# Substitutions in a minibinder against PurQ

The target is phosphoribosylformylglycinamidine synthase subunit PurQ.

Target sequence: MKAAVITFPGSNCDRDLATAFEKAGADVTRVWHKDTALPEGVDVVGVPGGFSFGDYLRCGAIAARSPIAAAMIRHAERGGYVLGICNGFQVLTETGLLPGALMRNAGLKFICRRVDLRVATADSAFTSGWAAGDAVRFPIAHHDGNYTADPETLARLRGEDRVAFTYLDNPNGSMEDIAGILSANRRVLGLMPHPERAVEEAQGGADGMGLFRALLGGMALV

Starting binder sequence: SNEFAEQMKNPSFRAFVYRNFLAESLFVTDMYLDGLATKDELKDFFRSQKRKLAEASPKYVDEFLEILKKKIKDDSIISIFENV

Predicted structure:
Amino acid sequence: MKAAVITFPGSNCDRDLATAFEKAGADVTRVWHKDTALPEGVDVVGVPGGFSFGDYLRCGAIAARSPIAAAMIRHAERGGYVLGICNGFQVLTETGLLPGALMRNAGLKFICRRVDLRVATADSAFTSGWAAGDAVRFPIAHHDGNYTADPETLARLRGEDRVAFTYLDNPNGSMEDIAGILSANRRVLGLMPHPERAVEEAQGGADGMGLFRALLGGMALV
Amino acid sequence: SNEFAEQMKNPSFRAFVYRNFLAESLFVTDMYLDGLATKDELKDFFRSQKRKLAEASPKYVDEFLEILKKKIKDDSIISIFENV
Repeated sequence: MKAAVITFPGSNCDRDLATAFEKAGADVTRVWHKDTALPEGVDVVGVPGGFSFGDYLRCGAIAARSPIAAAMIRHAERGGYVLGICNGFQVLTETGLLPGALMRNAGLKFICRRVDLRVATADSAFTSGWAAGDAVRFPIAHHDGNYTADPETLARLRGEDRVAFTYLDNPNGSMEDIAGILSANRRVLGLMPHPERAVEEAQGGADGMGLFRALLGGMALV
Repeated sequence: SNEFAEQMKNPSFRAFVYRNFLAESLFVTDMYLDGLATKDELKDFFRSQKRKLAEASPKYVDEFLEILKKKIKDDSIISIFENV
């Protein structure tokens, strides 16, 4: 299984995501945001966070204009897998691969702590290692994690079973407690919590390995 | 509440903020120089950074500017930061 992790200037969060994929057994290539093509045979594209800190909401929109974003979109359109974490999720909404938007946290605060989530569906390569209703604990670290969508979009997400994670105790005001969502073909996941920072017990829990193992194990069997 | 201002008094938290703001500045500047972000977008971005730092103290804007100057040698970019 081959993973491409996008690298932005000055970010260290790409290292965490690359390490998480490596721990699950993936062959990882780092890809620069100005590159115009993905490596041959890429199965999953990882979009890390950490390049949009603070309260400037347009960094995701600017990042969606990166040359590599077009290659990522073509990969997803061909049925390839994409994982966007934190402001990587924002990039996915800005490119149109996922619906809705990430807004300023309702409390107008930077939040940095571990949170309890519910796995809302097990019907995806990302969540097939759990049962629906299972609880997982991931860290969050964001100022702009408030997921927002119009009522038609929210109804579509519910009706198509595309909510992947919900917050048990909503920290940011996200509509319907949404922490992460799936694309229509279920091969693009965006979430605000950081499973890549929950991959060994020394980090305060390893629940995030469930995502990476399920994804790479599932793709290995295809 | 001035929770951010209190946090900025902690040197470890302050270094964390500066590191992340620098990463964002390098990214947005790079996109601007490539023509993928407008000058107005770069200005708005720098205003947002300066506003956030100044909420805690004007001295943090000055400290961050010195960090930015070490990493961005393009005087036109630094001038944009100084003038917003």

Every structure and binding outcome described here is a computational prediction, not a measurement.

## Round 1: Phe45Leu

Phe45Leu, in the binder's third helix, is expected to help. Phenylalanine rests against target Tyr56 and Cys59, whereas leucine reaches only Tyr56. Nearby, binder Glu41 gains contact with target Ile62, and binder Ser48 leaves Tyr56. The smaller side chain may let the helix settle more comfortably. This design becomes the reference, the best so far, on which further substitutions are made and judged.

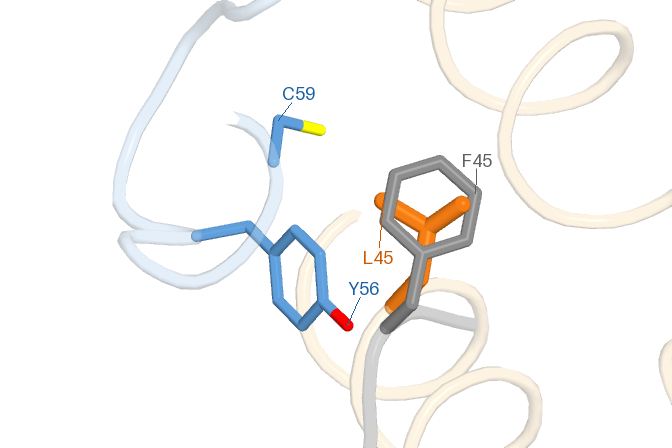
Phe45Leu, with the old side chain in gray, the new one in orange, and target Tyr56 and Cys59 in blue. Dashes in these pictures mark polar contacts in a single prediction; a bond that most other predictions lack is treated as absent in the text.

## Round 2: Glu3Asp

Glu3Asp, in the first helix, is expected to make little difference. Both acids form a salt bridge with target Lys109, although the shorter aspartate loses the accompanying packing, which appears dispensable. The reference keeps Glu3.

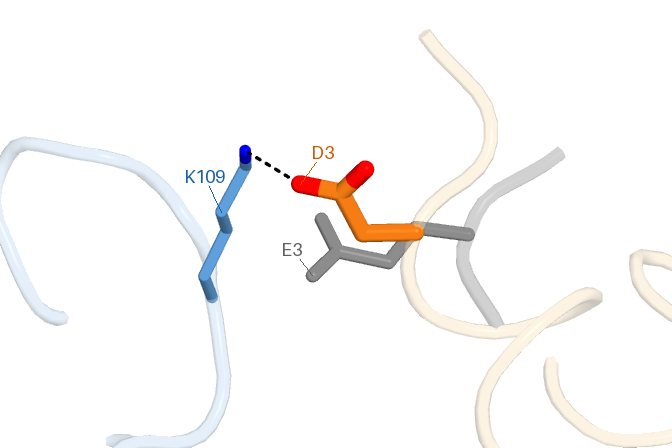
Glu3Asp beside target Lys109.

## Round 3: Arg19Lys and Leu36Lys

Together, Arg19Lys in the second helix and Leu36Lys in the following loop are expected to hurt greatly. In the reference, Arg19 grazes target Asn12, while Leu36 lies against target Pro67 and makes a backbone hydrogen bond with target Arg65. The variant cannot be placed reliably on the target. Repulsion between Lys36 and Arg65 is plausible, but neither substitution can be blamed alone, and both are dropped.

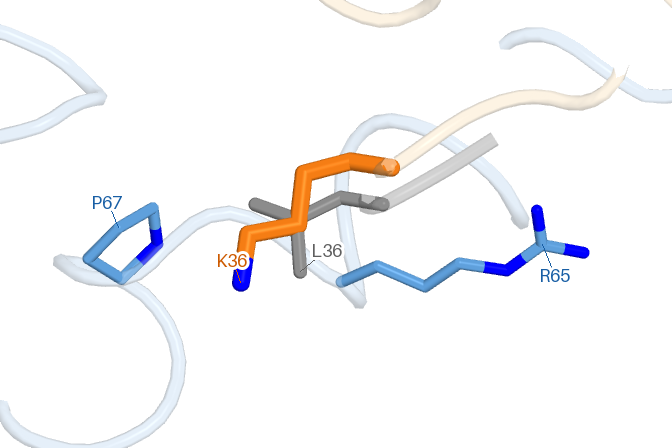
Leu36Lys with target Arg65 and Pro67.

## Round 4: Glu24Gln

In the second helix, Glu24Gln is expected to help. Glutamate touches target Ser52 and Phe53 and hydrogen-bonds to the Phe53 backbone. Glutamine keeps that bond, adds one to the backbone of target Phe51, and shifts its packing to Phe51 and target Cys59. A neutral amide can both donate and accept hydrogen bonds and is easier to bury than a charge, which probably suits this site. Gln24 joins the reference.

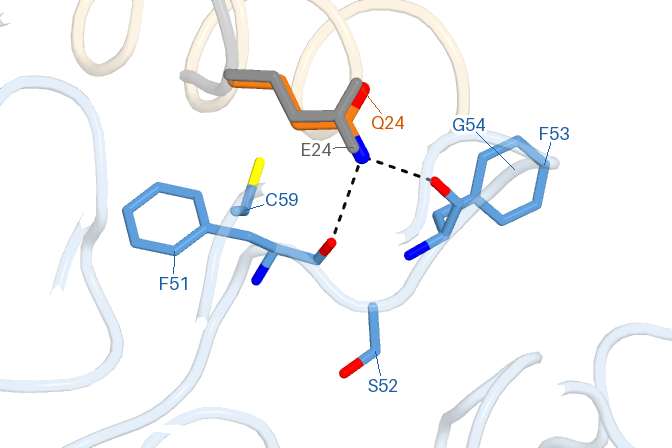
Glu24Gln among target Phe51, Ser52, Phe53, Gly54 and Cys59.

## Round 5: Gln24Asp

Gln24Asp is expected to hurt severely. Aspartate still touches target Cys59 but loses the hydrogen bonds to target Phe51 and Phe53, and binder Phe27 also parts from Phe51. The likely trouble is a restored charge on a side chain too short to reach the backbone, as glutamate and glutamine both could. Gln24 stays.

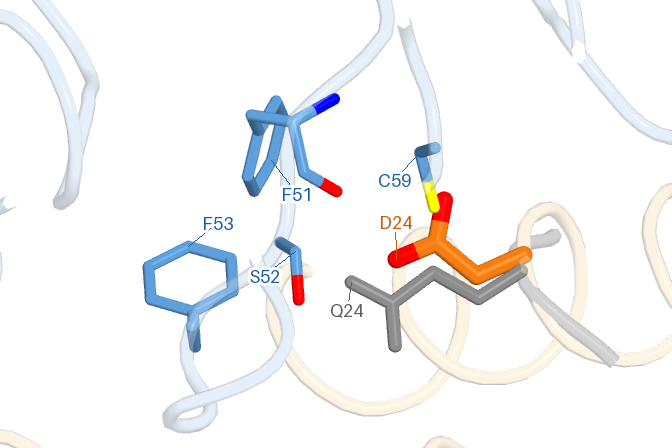
Gln24Asp with target Phe51, Ser52, Phe53 and Cys59.

## Round 6: Val28Trp

Val28Trp, in the second helix, is expected to do considerable harm. Valine touches only target Ile62, while tryptophan also spreads over target Tyr56, Arg58 and Cys59. However, binder Gln24 loses its hold on target Phe51, and binder Met31 leaves target His33. The bulky ring seems to gain contacts at the expense of the surrounding fit, and valine is retained.

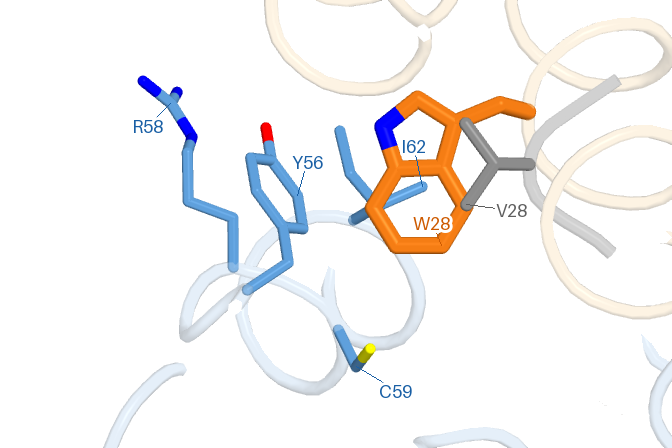
Val28Trp near target Tyr56, Arg58, Cys59 and Ile62.

## Round 7: Glu3Tyr and Phe27Tyr

Pairing Glu3Tyr in the first helix with Phe27Tyr in the second is expected to hurt badly. No dependable model of the complex emerges. Tyr3 cannot preserve the salt bridge to target Lys109, and Tyr27 would bring a hydroxyl into the largely nonpolar pocket that target Phe8, Pro9, His33, Phe51, Ile62 and Ala63 form around phenylalanine. Either could be responsible, and neither is kept.

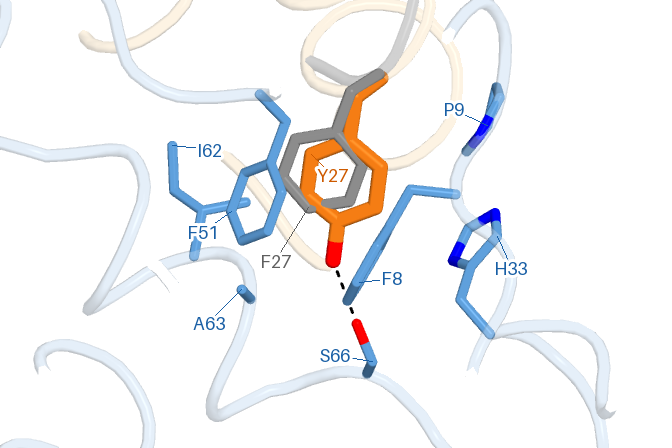
Phe27Tyr among target Phe8, Pro9, His33, Phe51, Ile62 and Ala63.

## Round 8: Lys52Arg

No appreciable change is expected from Lys52Arg in the third helix. Lysine scarcely reaches target Asp55, whereas arginine forms a salt bridge with it. The pairing may only repay the cost of displacing water and fixing a flexible side chain. The reference stands.

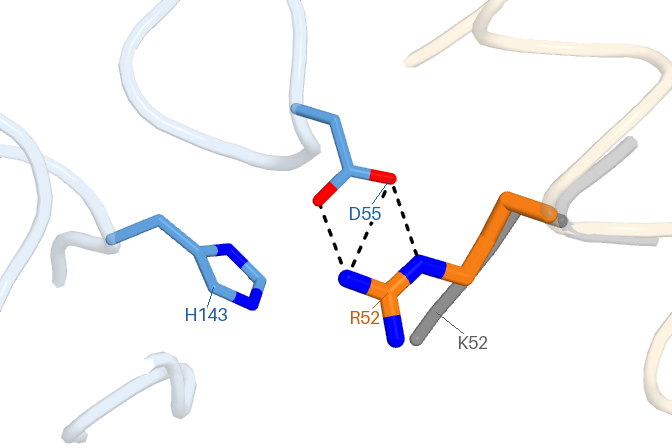
Lys52Arg with target Asp55 and His143.

## Round 9: Thr29Val and Asp44Glu

Thr29Val in the second helix and Asp44Glu in the third are expected to be neutral as a pair. Neither residue at position 29 touches the target consistently. Glu44 rests against target Tyr56, which aspartate only brushes, but there is no net benefit and the pair is set aside.

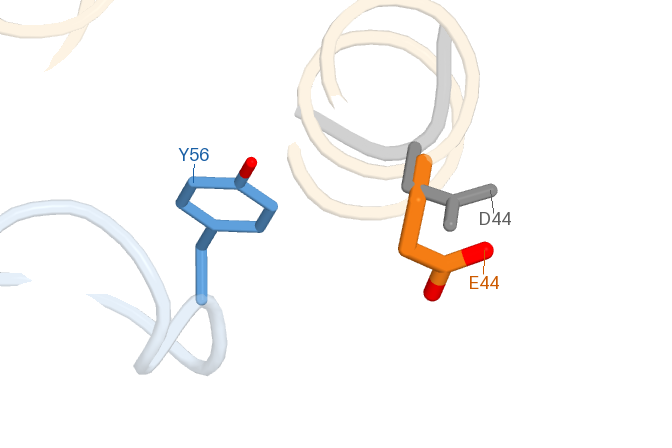
Asp44Glu beside target Tyr56.

## Round 10: Phe27Leu

Phe27Leu is expected to leave binding about the same. Leucine retains target Pro9, Phe51 and Ala63 and adds Cys59, while giving up Phe8, His33 and Ile62. The pocket thus appears to accept a nonpolar side chain without requiring a ring. Phe27 remains in the reference.

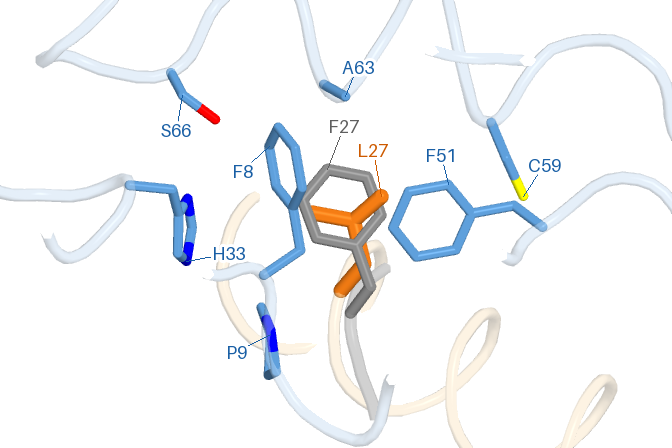
Phe27Leu among target Phe8, Pro9, His33, Phe51, Cys59 and Ala63.

## Round 11: Leu36Asp

The loop substitution Leu36Asp is expected to hurt. The backbone hydrogen bond with target Arg65 survives, but contact with target Pro67 disappears, and no salt bridge to the arginine replaces it. A small charged group is probably a poor partner for the nonpolar proline ring. Leucine stays.

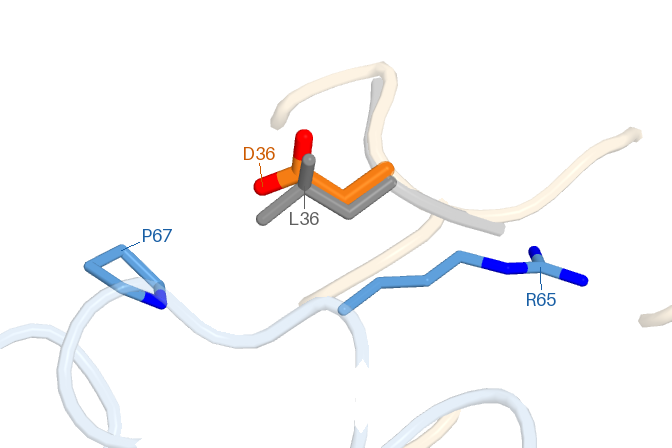
Leu36Asp with target Arg65 and Pro67.

## Round 12: Asn20Glu and Leu26Ile

Asn20Glu and Leu26Ile, both in the second helix, are together expected to help. Position 20 still meets target Phe53, and position 26 still covers target Pro9 and Gly10. Binder Gln24 actually loses its hydrogen bond to target Phe51, and binder Met31 its contact with target His33. The contacts do not explain the gain, and neither substitution can be credited alone. Both enter the reference.

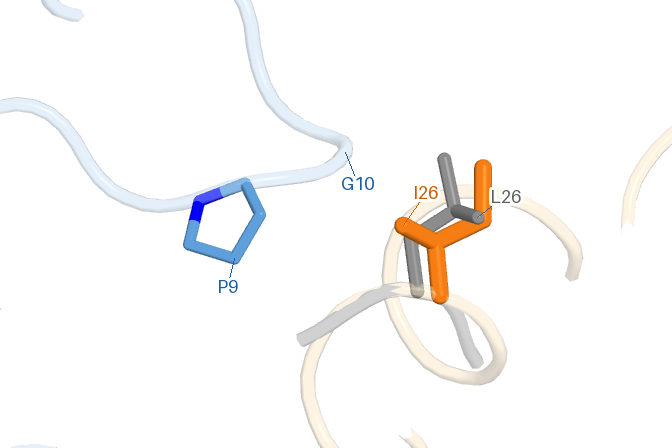
Leu26Ile beside target Pro9 and Gly10.

## Round 13: Ala37Trp and Ser48Asn

Combining Ala37Trp in the loop with Ser48Asn in the third helix is expected to hurt sharply. Alanine sits against target Ile62, and serine lightly touches target Asp55 and Tyr56. The variant's placement is too uncertain to reveal new contacts. Tryptophan may not fit alanine's space, though asparagine could also contribute. Both are discarded.

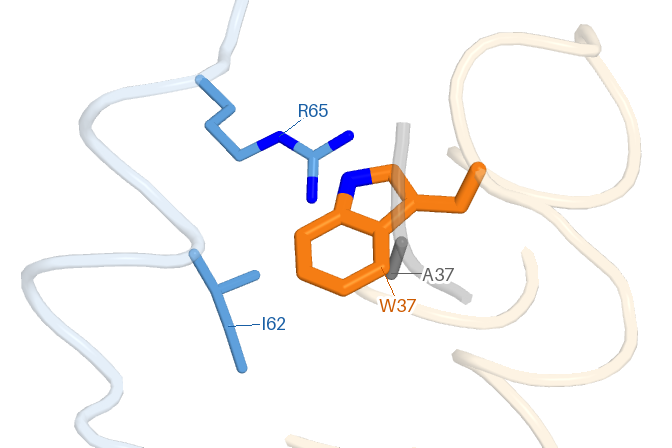
Ala37Trp near target Ile62 and Arg65.

## Round 14: Glu41Val

A large loss is expected from Glu41Val in the third helix. Glutamate forms salt bridges with target Arg58 and Arg65 and a backbone hydrogen bond with target Tyr56. Valine preserves only the contact with target Ile62, suggesting that this polar network is a major anchor. The reference keeps Glu41.

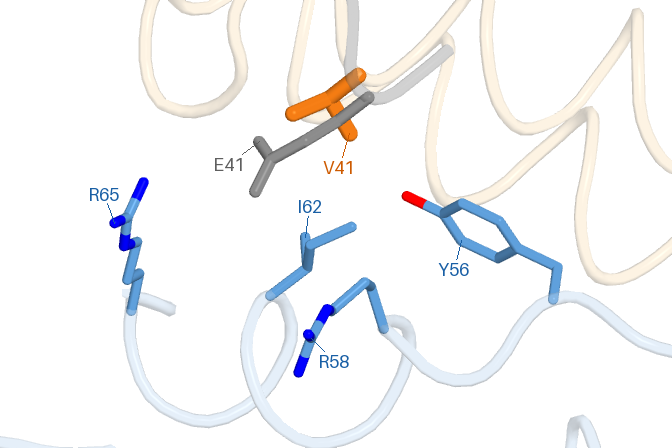
Glu41Val with target Tyr56, Arg58, Ile62 and Arg65.

## Round 15: Ser48Tyr

Ser48Tyr is expected to hurt greatly. Where serine only skims the target, tyrosine hydrogen-bonds to the backbone of target Asp55 and leans on target Tyr56. Binder Gln24 even recovers its bond to target Phe51. These gains leave the outcome unexplained, although the larger side chain may introduce strain. Serine is retained.

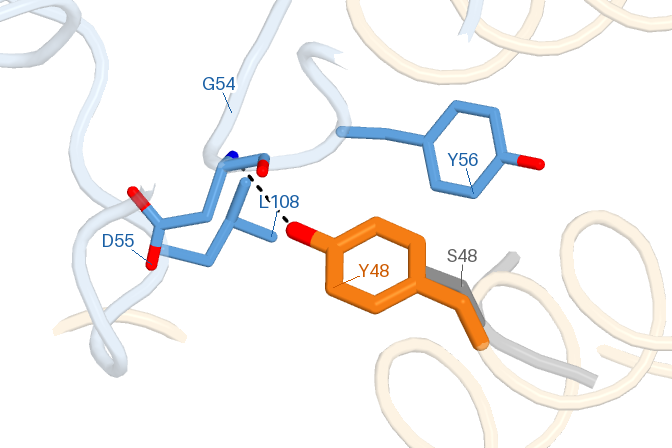
Ser48Tyr near target Gly54, Asp55, Tyr56 and Leu108.

## The design with Asn20Glu, Glu24Gln, Leu26Ile and Phe45Leu

The best design overall is the reference from round 12. It is predicted to bind far better than the starting design, and its interface is modelled with confidence.

Final binder sequence: SNEFAEQMKNPSFRAFVYREFLAQSIFVTDMYLDGLATKDELKDLFRSQKRKLAEASPKYVDEFLEILKKKIKDDSIISIFENV

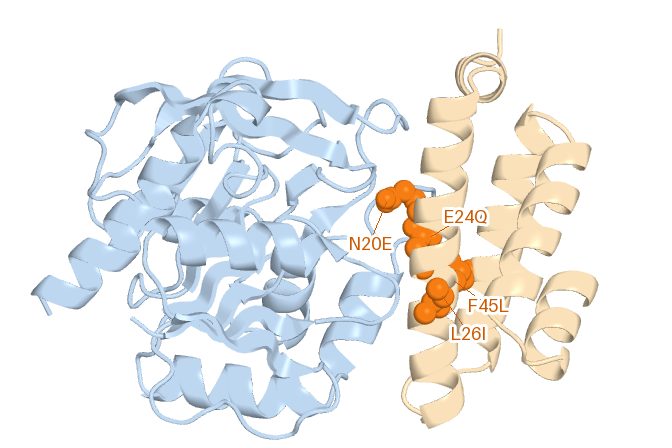
The final complex, with the target in pale blue, the binder in pale orange, and side chains that differ from the start as orange spheres.

## What PurQ wants from a binder

Along the binder's second helix, the predictions favor a neutral amide at position 24 that reaches the backbone of target Phe53, while binder Phe16, Val17 and Phe21 gather around that residue. Position 27 suits phenylalanine or leucine in the pocket by target Pro9 and Phe51, and position 28 suits compact valine. Glu20 and Ile26 are favored as a pair.

In the loop and third helix, the predictions favor leucine at 36 against target Pro67, glutamate at 41 facing target Arg58 and Arg65, and leucine at 45 against target Tyr56. They argue against acids at 24 or 36, losing the carboxylate at 41, and large aromatic side chains at 28 or 48, even when these add contacts.